Editing an antibody Fv against a CN hydrolase domain-containing protein, step by step

The target is a CN hydrolase domain-containing protein from an unclassified member of Candidatus Altiarchaeales.

Target sequence: MKVGVIESTPIRLDYMNGDFEKAEDLLRKENINIIYRTVATIEPYHGTIFVDKPQGDSAKKVIGKNKIKIYRQKPFF

Starting antibody Fv, with HC and LC each numbered sequentially from its own first residue: VH: EVQLQQSGGELAKPGASVKMSCKSSGYTFTFYNMHWAKQAAGAGLEWIGYILPQLGTTAYNAAFKGKATLAADKSSSTAYMAAAALTSEDSAVYYCARINYFKLDYWGQGTTLTVSS VL: DVLMTQAPLTLPVSLGDQASISCRSSQALKSKYADKLFEWYLQKPGQSPALLIYKASNRASGVPDRFSGSGSGTDFTLKISRVEAEDLGVYYCFQHHNGLYTFGGGTKLEIK

Every structure and every effect on binding described here is computed by a prediction model, not measured in a laboratory.

Step 1 makes the edit HC Y50L/LC S31G in the starting design. HC Y50, in CDR-H2, only grazes target T41. LC S31, in CDR-L1, hydrogen-bonds to target E43. The edited design is predicted to bind about as well as the start, so the start remains the current lead. L50 has no lasting contact with the target, and G31, with no side chain to offer, merely brushes E43. The backbones of LC K32 and Y33 now hydrogen-bond to E43, which may make up for the lost serine contact, while LC H96 loses its packing against target T41 and Y45.

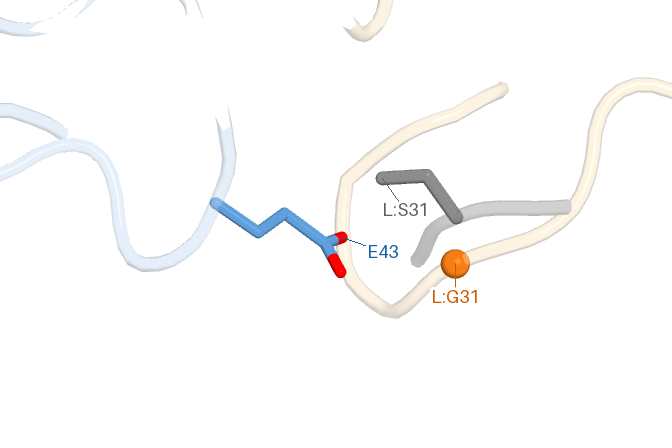
LC S31G beside target E43, with the old side chain in gray, the new one in orange and the target's residue in blue. Only one of the repeated predictions is pictured each time, with dashes for its possible hydrogen bonds; the text goes by what most predictions agree on, which may be fewer bonds.

Step 2 tries HC F31I/Y101F. F31, in CDR-H1, lies against target I34, I35, Y36 and R37, and its backbone hydrogen-bonds to R37. Y101, in CDR-H3, sits against target Y15 and E21; its backbone bonds to Y15 and its side chain to the backbone of E21. The pair is predicted to bind about as well as the current lead, which stays in place. I31 keeps contact with I34 and R37 only. F101 gives up the side-chain bond to E21 but keeps the backbone bond to Y15 and now also meets F20. A likely reading is that the aromatic ring at 101 matters more than its hydroxyl.

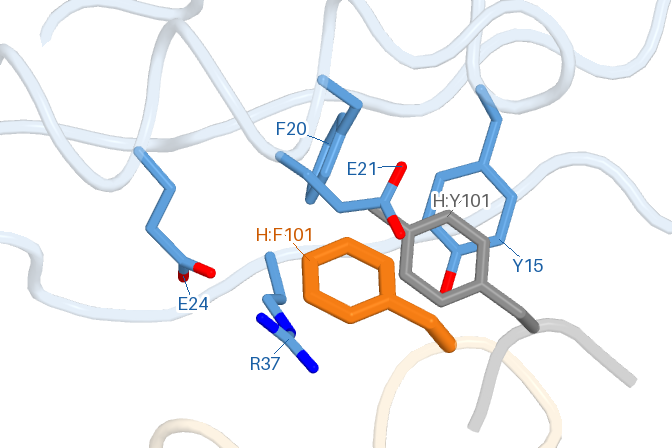
HC Y101F among target residues Y15, F20, E21, E24 and R37.

Step 3 returns to the current lead and makes HC Y101H/LC Y33F. Y101 has the contacts just described with target Y15 and E21. LC Y33, in CDR-L1, rests against target M16, E43 and Y45. Again the model sees no real difference: the edited design is predicted to bind about as well, and the lead is unchanged. H101 trades the bond to the E21 backbone for a side-chain bond to Y15, and F33 keeps all its neighbors while adding P44. Both replacements are still aromatic, which probably helps them fill the same places.

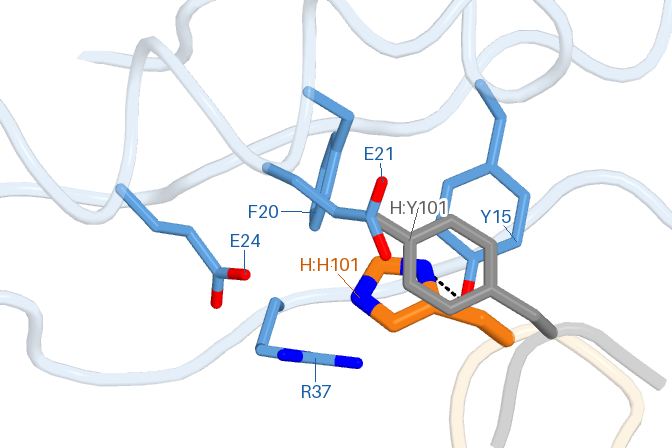
HC Y101H among target residues Y15, F20, E21, E24 and R37.

Step 4 edits two neighbors in CDR-H3, HC Y101N/F102S. Y101 again starts against target Y15 and E21. F102 is buried among target Y15, M16, V39 and Y45. This design is predicted to bind much worse than the current lead and is dropped. The model cannot settle on a placement for it, so there are no new contacts to compare. The probable cause is the loss of two large aromatic side chains in favor of small polar ones, though the step cannot say which loss counts for more.

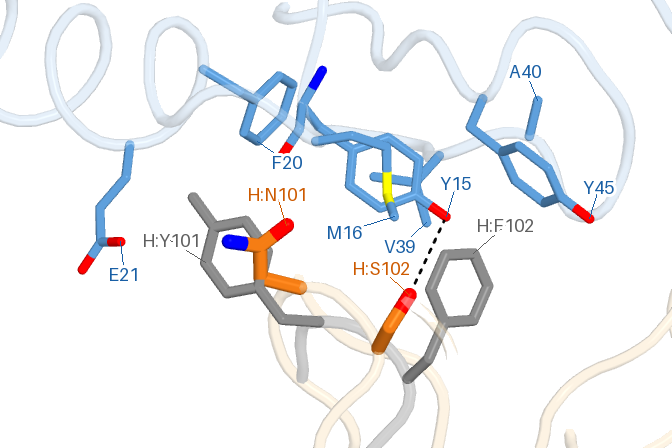
HC Y101N/F102S with target residues Y15, M16, F20, E21, V39, A40 and Y45.

Step 5 combines HC N33Q/LC H96V. N33, in CDR-H1, has no lasting contact with the target. LC H96, in CDR-L3, lies against target T41 and Y45. The result is predicted to bind better than the start, and it becomes the current lead, so Q33 and V96 are carried forward. Q33 brushes target V39 and V96 only skims Y45, so neither new side chain gains much itself. Nearby, though, LC Y33 now packs against target P44 and bonds to its backbone, and the backbone of LC N98 bonds to Y45. The smaller valine may leave room for these neighbors, but the edits were not tested apart.

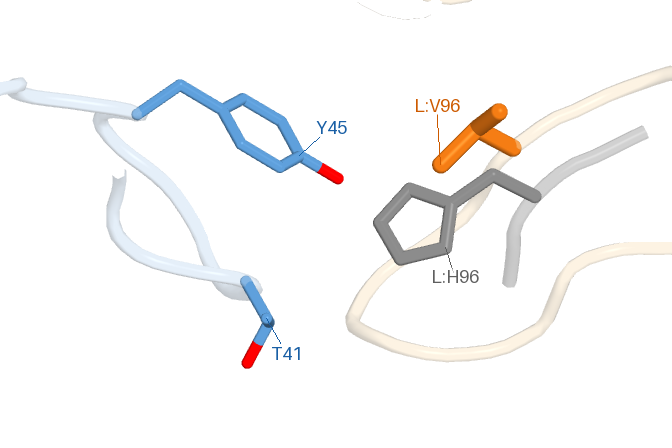
LC H96V beside target residues T41 and Y45.

Step 6 makes HC T30I/LC N98T. T30, in CDR-H1, lightly touches target Y36. LC N98, in CDR-L3, is busier: it leans on target I42, its side chain bonds to the backbone of E43, and its own backbone bonds to Y45. The pair is predicted to bind much worse, and the current lead stays. I30 makes only light contact with I35 and Y36. T98 keeps just faint contact with T41 and I42, and LC Y33 loses P44. Threonine is shorter than asparagine and may not reach the same partners, although the share owed to T30I is unknown.

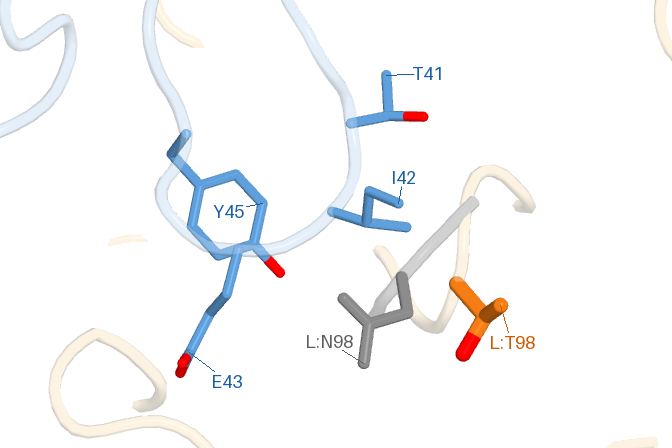
LC N98T with target residues T41, I42, E43 and Y45.

Step 7 turns to positions at the margin with HC M34I/LC H97R. M34, in CDR-H1, has no lasting target contact, and LC H97, in CDR-L3, just grazes target Y45. The edited design is predicted to bind worse than the current lead, which is kept. Neither I34 nor R97 holds the target, and HC F31 loses its packing against target I35. These small changes do not really explain the drop.

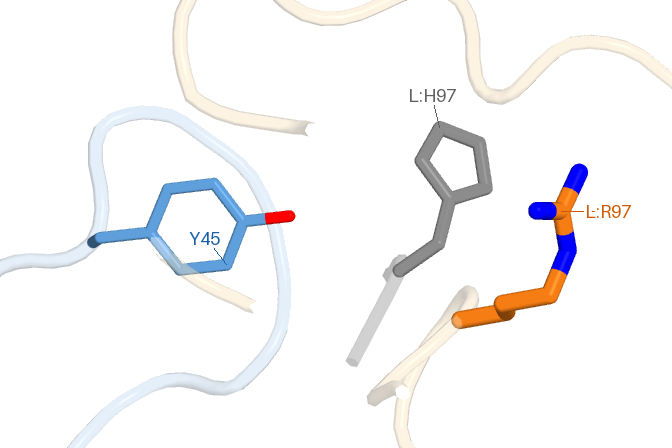
LC H97R beside target residue Y45.

Step 8 makes HC Y101R/LC G99S. In the current lead, Y101 packs against target Y15, F20 and E21, its backbone bonds to Y15, and its side chain bonds to E24 and to the backbone of E21. LC G99, in CDR-L3, shares a backbone-to-backbone bond with target T41. This version is predicted to bind worse and is not carried forward. R101 forms a salt bridge with E21 and keeps the backbone bond to Y15, but loses F20 and E24. S99 keeps its backbone bond and adds a side-chain bond to T41. The charge pairing may not repay the loss of the aromatic ring.

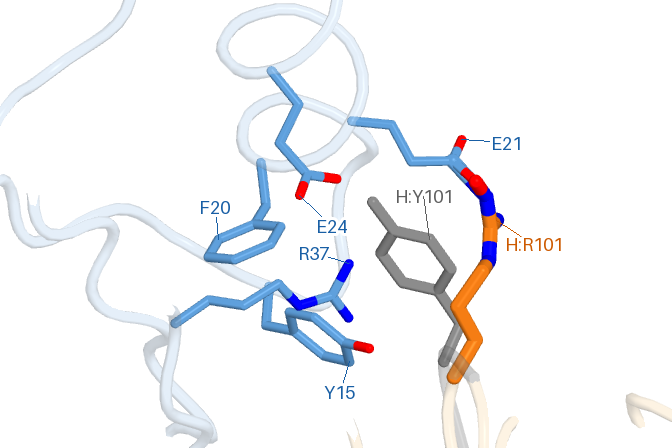
HC Y101R among target residues Y15, F20, E21, E24 and R37.

Step 9 places two positive charges in the light chain, LC S31R/N98K. S31 bonds to target E43, while N98 packs against target I42 and bonds to the backbone of E43 and, through its own backbone, to Y45. The design is predicted to bind worse than the current lead, so the lead holds. R31 finds no stable partner; instead its neighbor LC K30 forms the salt bridge with E43. K98 stays against I42 and makes a backbone bond with T41, but N98's bonds to E43 and Y45 are gone, as is LC Y33's bond to P44. The new salt bridge probably does not offset these losses.

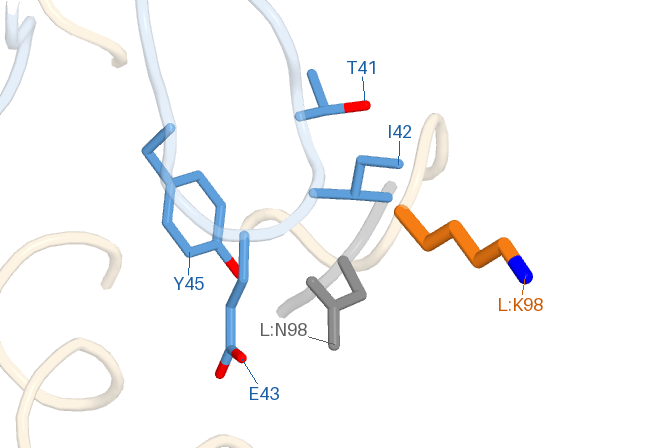
LC N98K with target residues T41, I42, E43 and Y45.

Step 10 pairs HC L52I/LC S31R. L52, in CDR-H2, lightly touches target T38, and LC S31 bonds to target E43. The outcome is that the pair is predicted to bind worse, and the current lead is unchanged. I52 now packs against target Y36, yet R31 again has no stable contact while K30 takes the salt bridge with E43. LC Y33 lets go of P44, and N98 loses its backbone bond to Y45. A long, charged arginine at LC 31 may disturb its surroundings, an inference that fits both designs carrying it.

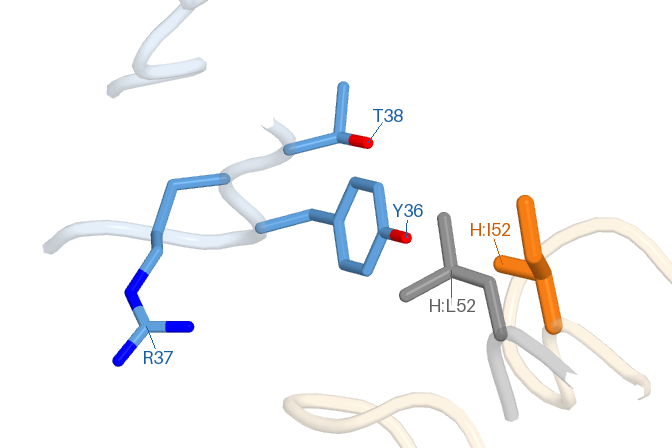
HC L52I with target residues Y36, R37 and T38.

Step 11 makes HC F102I/LC N98W. F102 is surrounded by target Y15, M16, V39 and Y45. N98 has its contacts with I42, E43 and Y45. The edited design is predicted to bind much worse, and the current lead stands. The model finds no reliable placement, so the contacts cannot be compared. Isoleucine lacks the aromatic ring and tryptophan is far bulkier than asparagine; either change could be responsible.

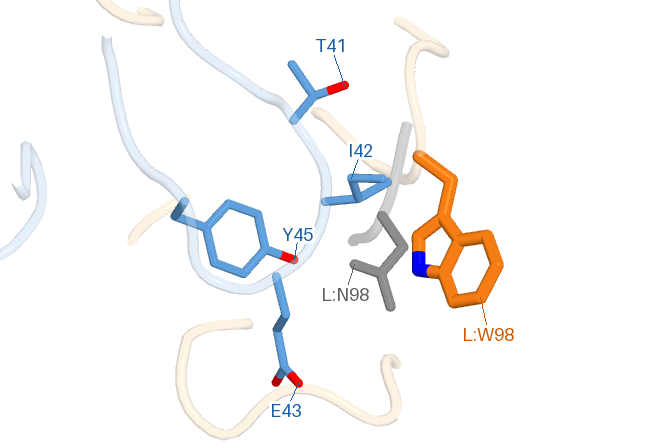
LC N98W with target residues T41, I42, E43 and Y45.

Step 12 introduces two tyrosines, HC L52Y/LC L37Y. L52 lightly touches target T38, while LC L37, in CDR-L1, packs against target M16 and Y45. The model's verdict is that this pair is predicted to bind much worse, so the current lead remains. Once more there is no trustworthy placement to examine. Tyrosine is larger than leucine and carries a polar group, so crowding is a plausible cause, at one position or both.

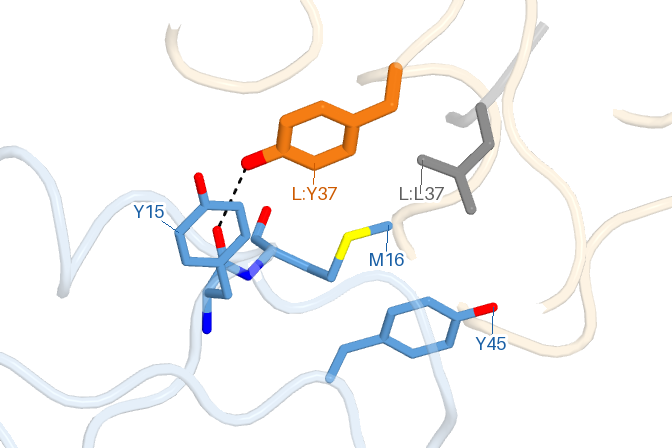
LC L37Y with target residues Y15, M16 and Y45.

Step 13 edits adjacent CDR-H1 residues, HC F31K/Y32W. F31 packs against target I34, I35, Y36 and R37, and Y32 rests on R37. The double edit is predicted to bind much worse than the current lead and is set aside. K31 stays near the same four residues but only lightly, and W32 still covers R37. Further away, HC Y101 loses its bond to the E21 backbone and F102 its contact with Y45. Lysine brings a positive charge close to the positively charged R37, a likely source of trouble, though the share owed to W32 is unknown.

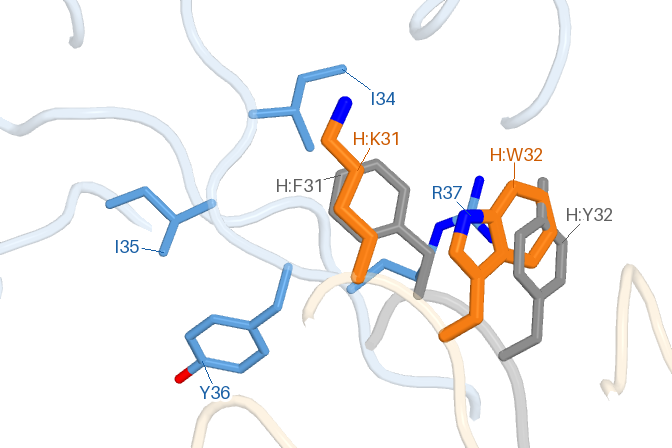
HC F31K/Y32W with target residues I34, I35, Y36 and R37.

Step 14 makes HC L52H/I99F. L52 lightly touches target T38, and I99, in CDR-H3, has no lasting target contact. The pair is predicted to bind about as well as the current lead, which therefore stays. H52 bonds to the backbone of R37 and packs against T38, while F99 settles against target V39. Why these added contacts bring no predicted gain is not clear from the structure.

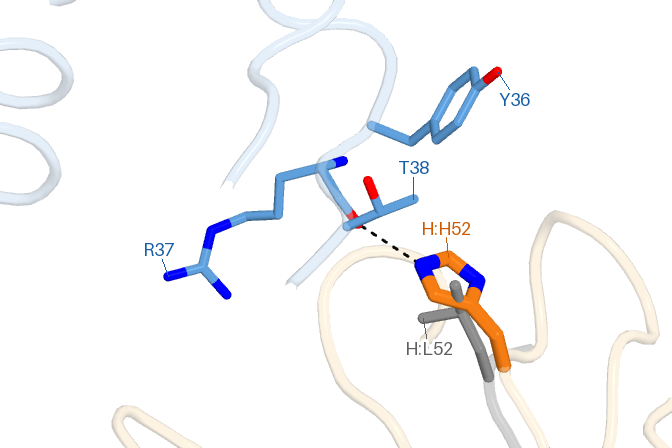
HC L52H with target residues Y36, R37 and T38.

Step 15 makes HC Y50N/L52D, both in CDR-H2. Y50 grazes target T41 and L52 lightly touches T38. The edited design is predicted to bind better than the current lead and replaces it, so N50 and D52 are carried forward. D52 now packs against target Y36 and hydrogen-bonds to it, while N50 has no lasting contact. The backbone bond from LC N98 to Y45 is lost. Giving the polar group of Y36 a polar partner may account for the gain, but N50 could also contribute.

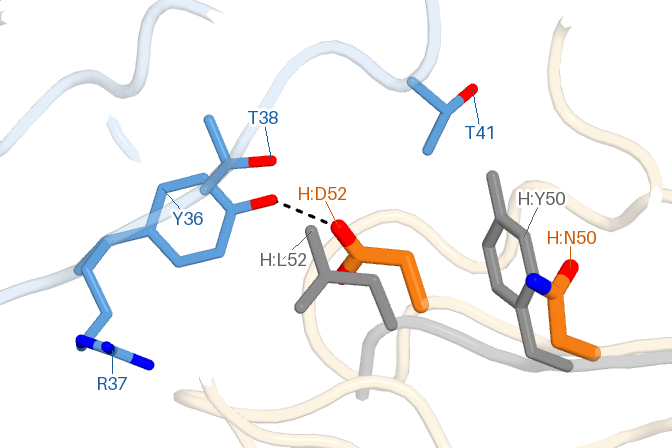
HC Y50N/L52D with target residues Y36, R37, T38 and T41.

Step 16 makes HC Y32D/LC K36V. Y32 lightly touches target R37, and LC K36, in CDR-L1, packs against target M16. This design is predicted to bind much worse, and the current lead is kept. D32 does form a salt bridge with R37, and V36 still covers M16, so the direct contacts do not explain the fall.

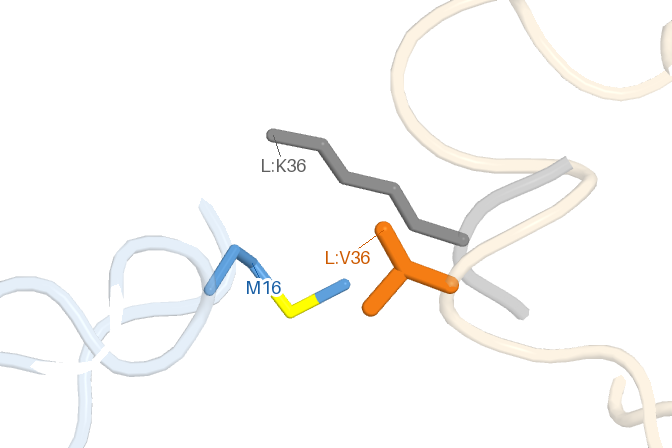
LC K36V beside target residue M16.

Step 17 makes HC F31I/Y101V. F31 packs against target I34, I35, Y36 and R37, with a backbone bond to R37. Y101 has its full set of contacts with Y15, F20, E21 and E24. The pair is predicted to bind much worse than the current lead, which stays. I31 keeps I35, Y36 and the backbone bond. V101 still meets Y15 and F20 and adds V39, but its hydrogen bonds are gone, including the one from its backbone to Y15. Valine has neither a ring nor a polar group, so it is the likelier culprit, given that F31I beside Y101F made little difference earlier.

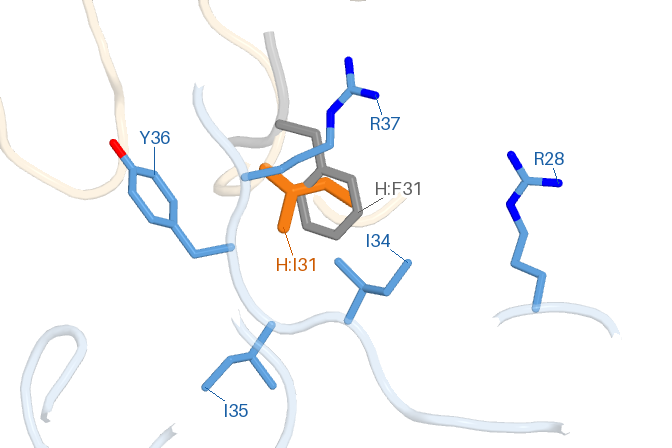
HC F31I with target residues R28, I34, I35, Y36 and R37.

Step 18 makes HC Y32E/LC Y33V. Y32 lightly touches target R37, and LC Y33 packs against target M16, E43, P44 and Y45. The edited design is predicted to bind much worse, and the current lead is retained. E32 forms a salt bridge with R37, but V33 reaches only M16, and HC N100 loses its bond to R37. Valine is smaller than tyrosine and has no ring, which may leave the target's loop poorly covered.

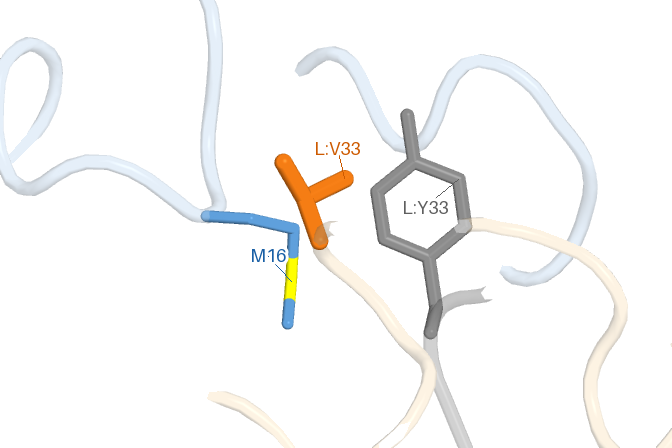
LC Y33V beside target residue M16, with the old binder laid onto the new pose.

The best design overall is therefore the one from step 15, which carries HC N33Q/Y50N/L52D and LC H96V. It is predicted to bind better than the start, with moderate confidence in its modelled interface.

Final design: VH: EVQLQQSGGELAKPGASVKMSCKSSGYTFTFYQMHWAKQAAGAGLEWIGNIDPQLGTTAYNAAFKGKATLAADKSSSTAYMAAAALTSEDSAVYYCARINYFKLDYWGQGTTLTVSS VL: DVLMTQAPLTLPVSLGDQASISCRSSQALKSKYADKLFEWYLQKPGQSPALLIYKASNRASGVPDRFSGSGSGTDFTLKISRVEAEDLGVYYCFQVHNGLYTFGGGTKLEIK

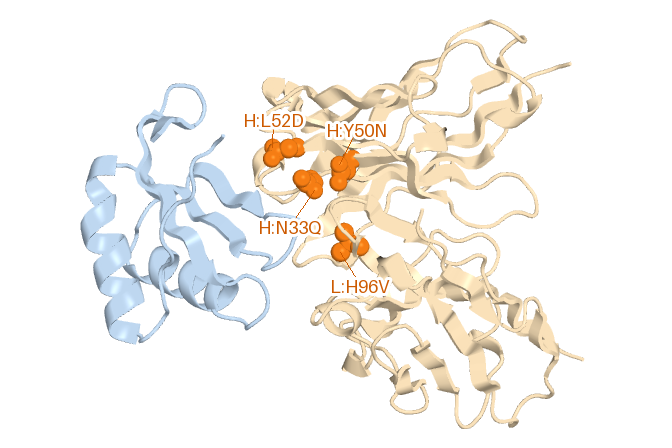
The whole final complex, with the target in pale blue, the binder in pale orange and the side chains that differ from the start as orange spheres.

What does this target want from a binder? The predictions favor an aromatic side chain at HC 101, against target Y15, F20 and E21. Phenylalanine and histidine hold level there, while arginine, valine and asparagine all appear in weaker designs. They also favor keeping F102 among Y15, M16, V39 and Y45, since both designs that replace it fall far, though each carries a second edit. At HC 31, a hydrophobic residue suits the strand from I34 to R37. Isoleucine may be tolerated, and lysine is best avoided.

HC 52 seems to suit a polar residue near Y36 and R37: aspartate appears in the improved pair and histidine in a neutral one, whereas isoleucine and tyrosine appear in weaker designs. HC Y32 is best left alone, because salt bridges to R37 did not rescue either acidic replacement.

On the light chain, the predictions favor an aromatic residue at 33 over the loop from E43 to Y45, and asparagine at 98, where threonine, lysine and tryptophan all accompany losses. At 31, a small residue such as serine or glycine looks safer than arginine, despite the negative charge of E43. Valine at 96 is worth keeping, though its benefit was never separated from that of HC N33Q. The broader lesson is that a new salt bridge or hydrogen bond is not enough by itself: the model tends to penalize edits that gain one while giving up a well-placed aromatic side chain.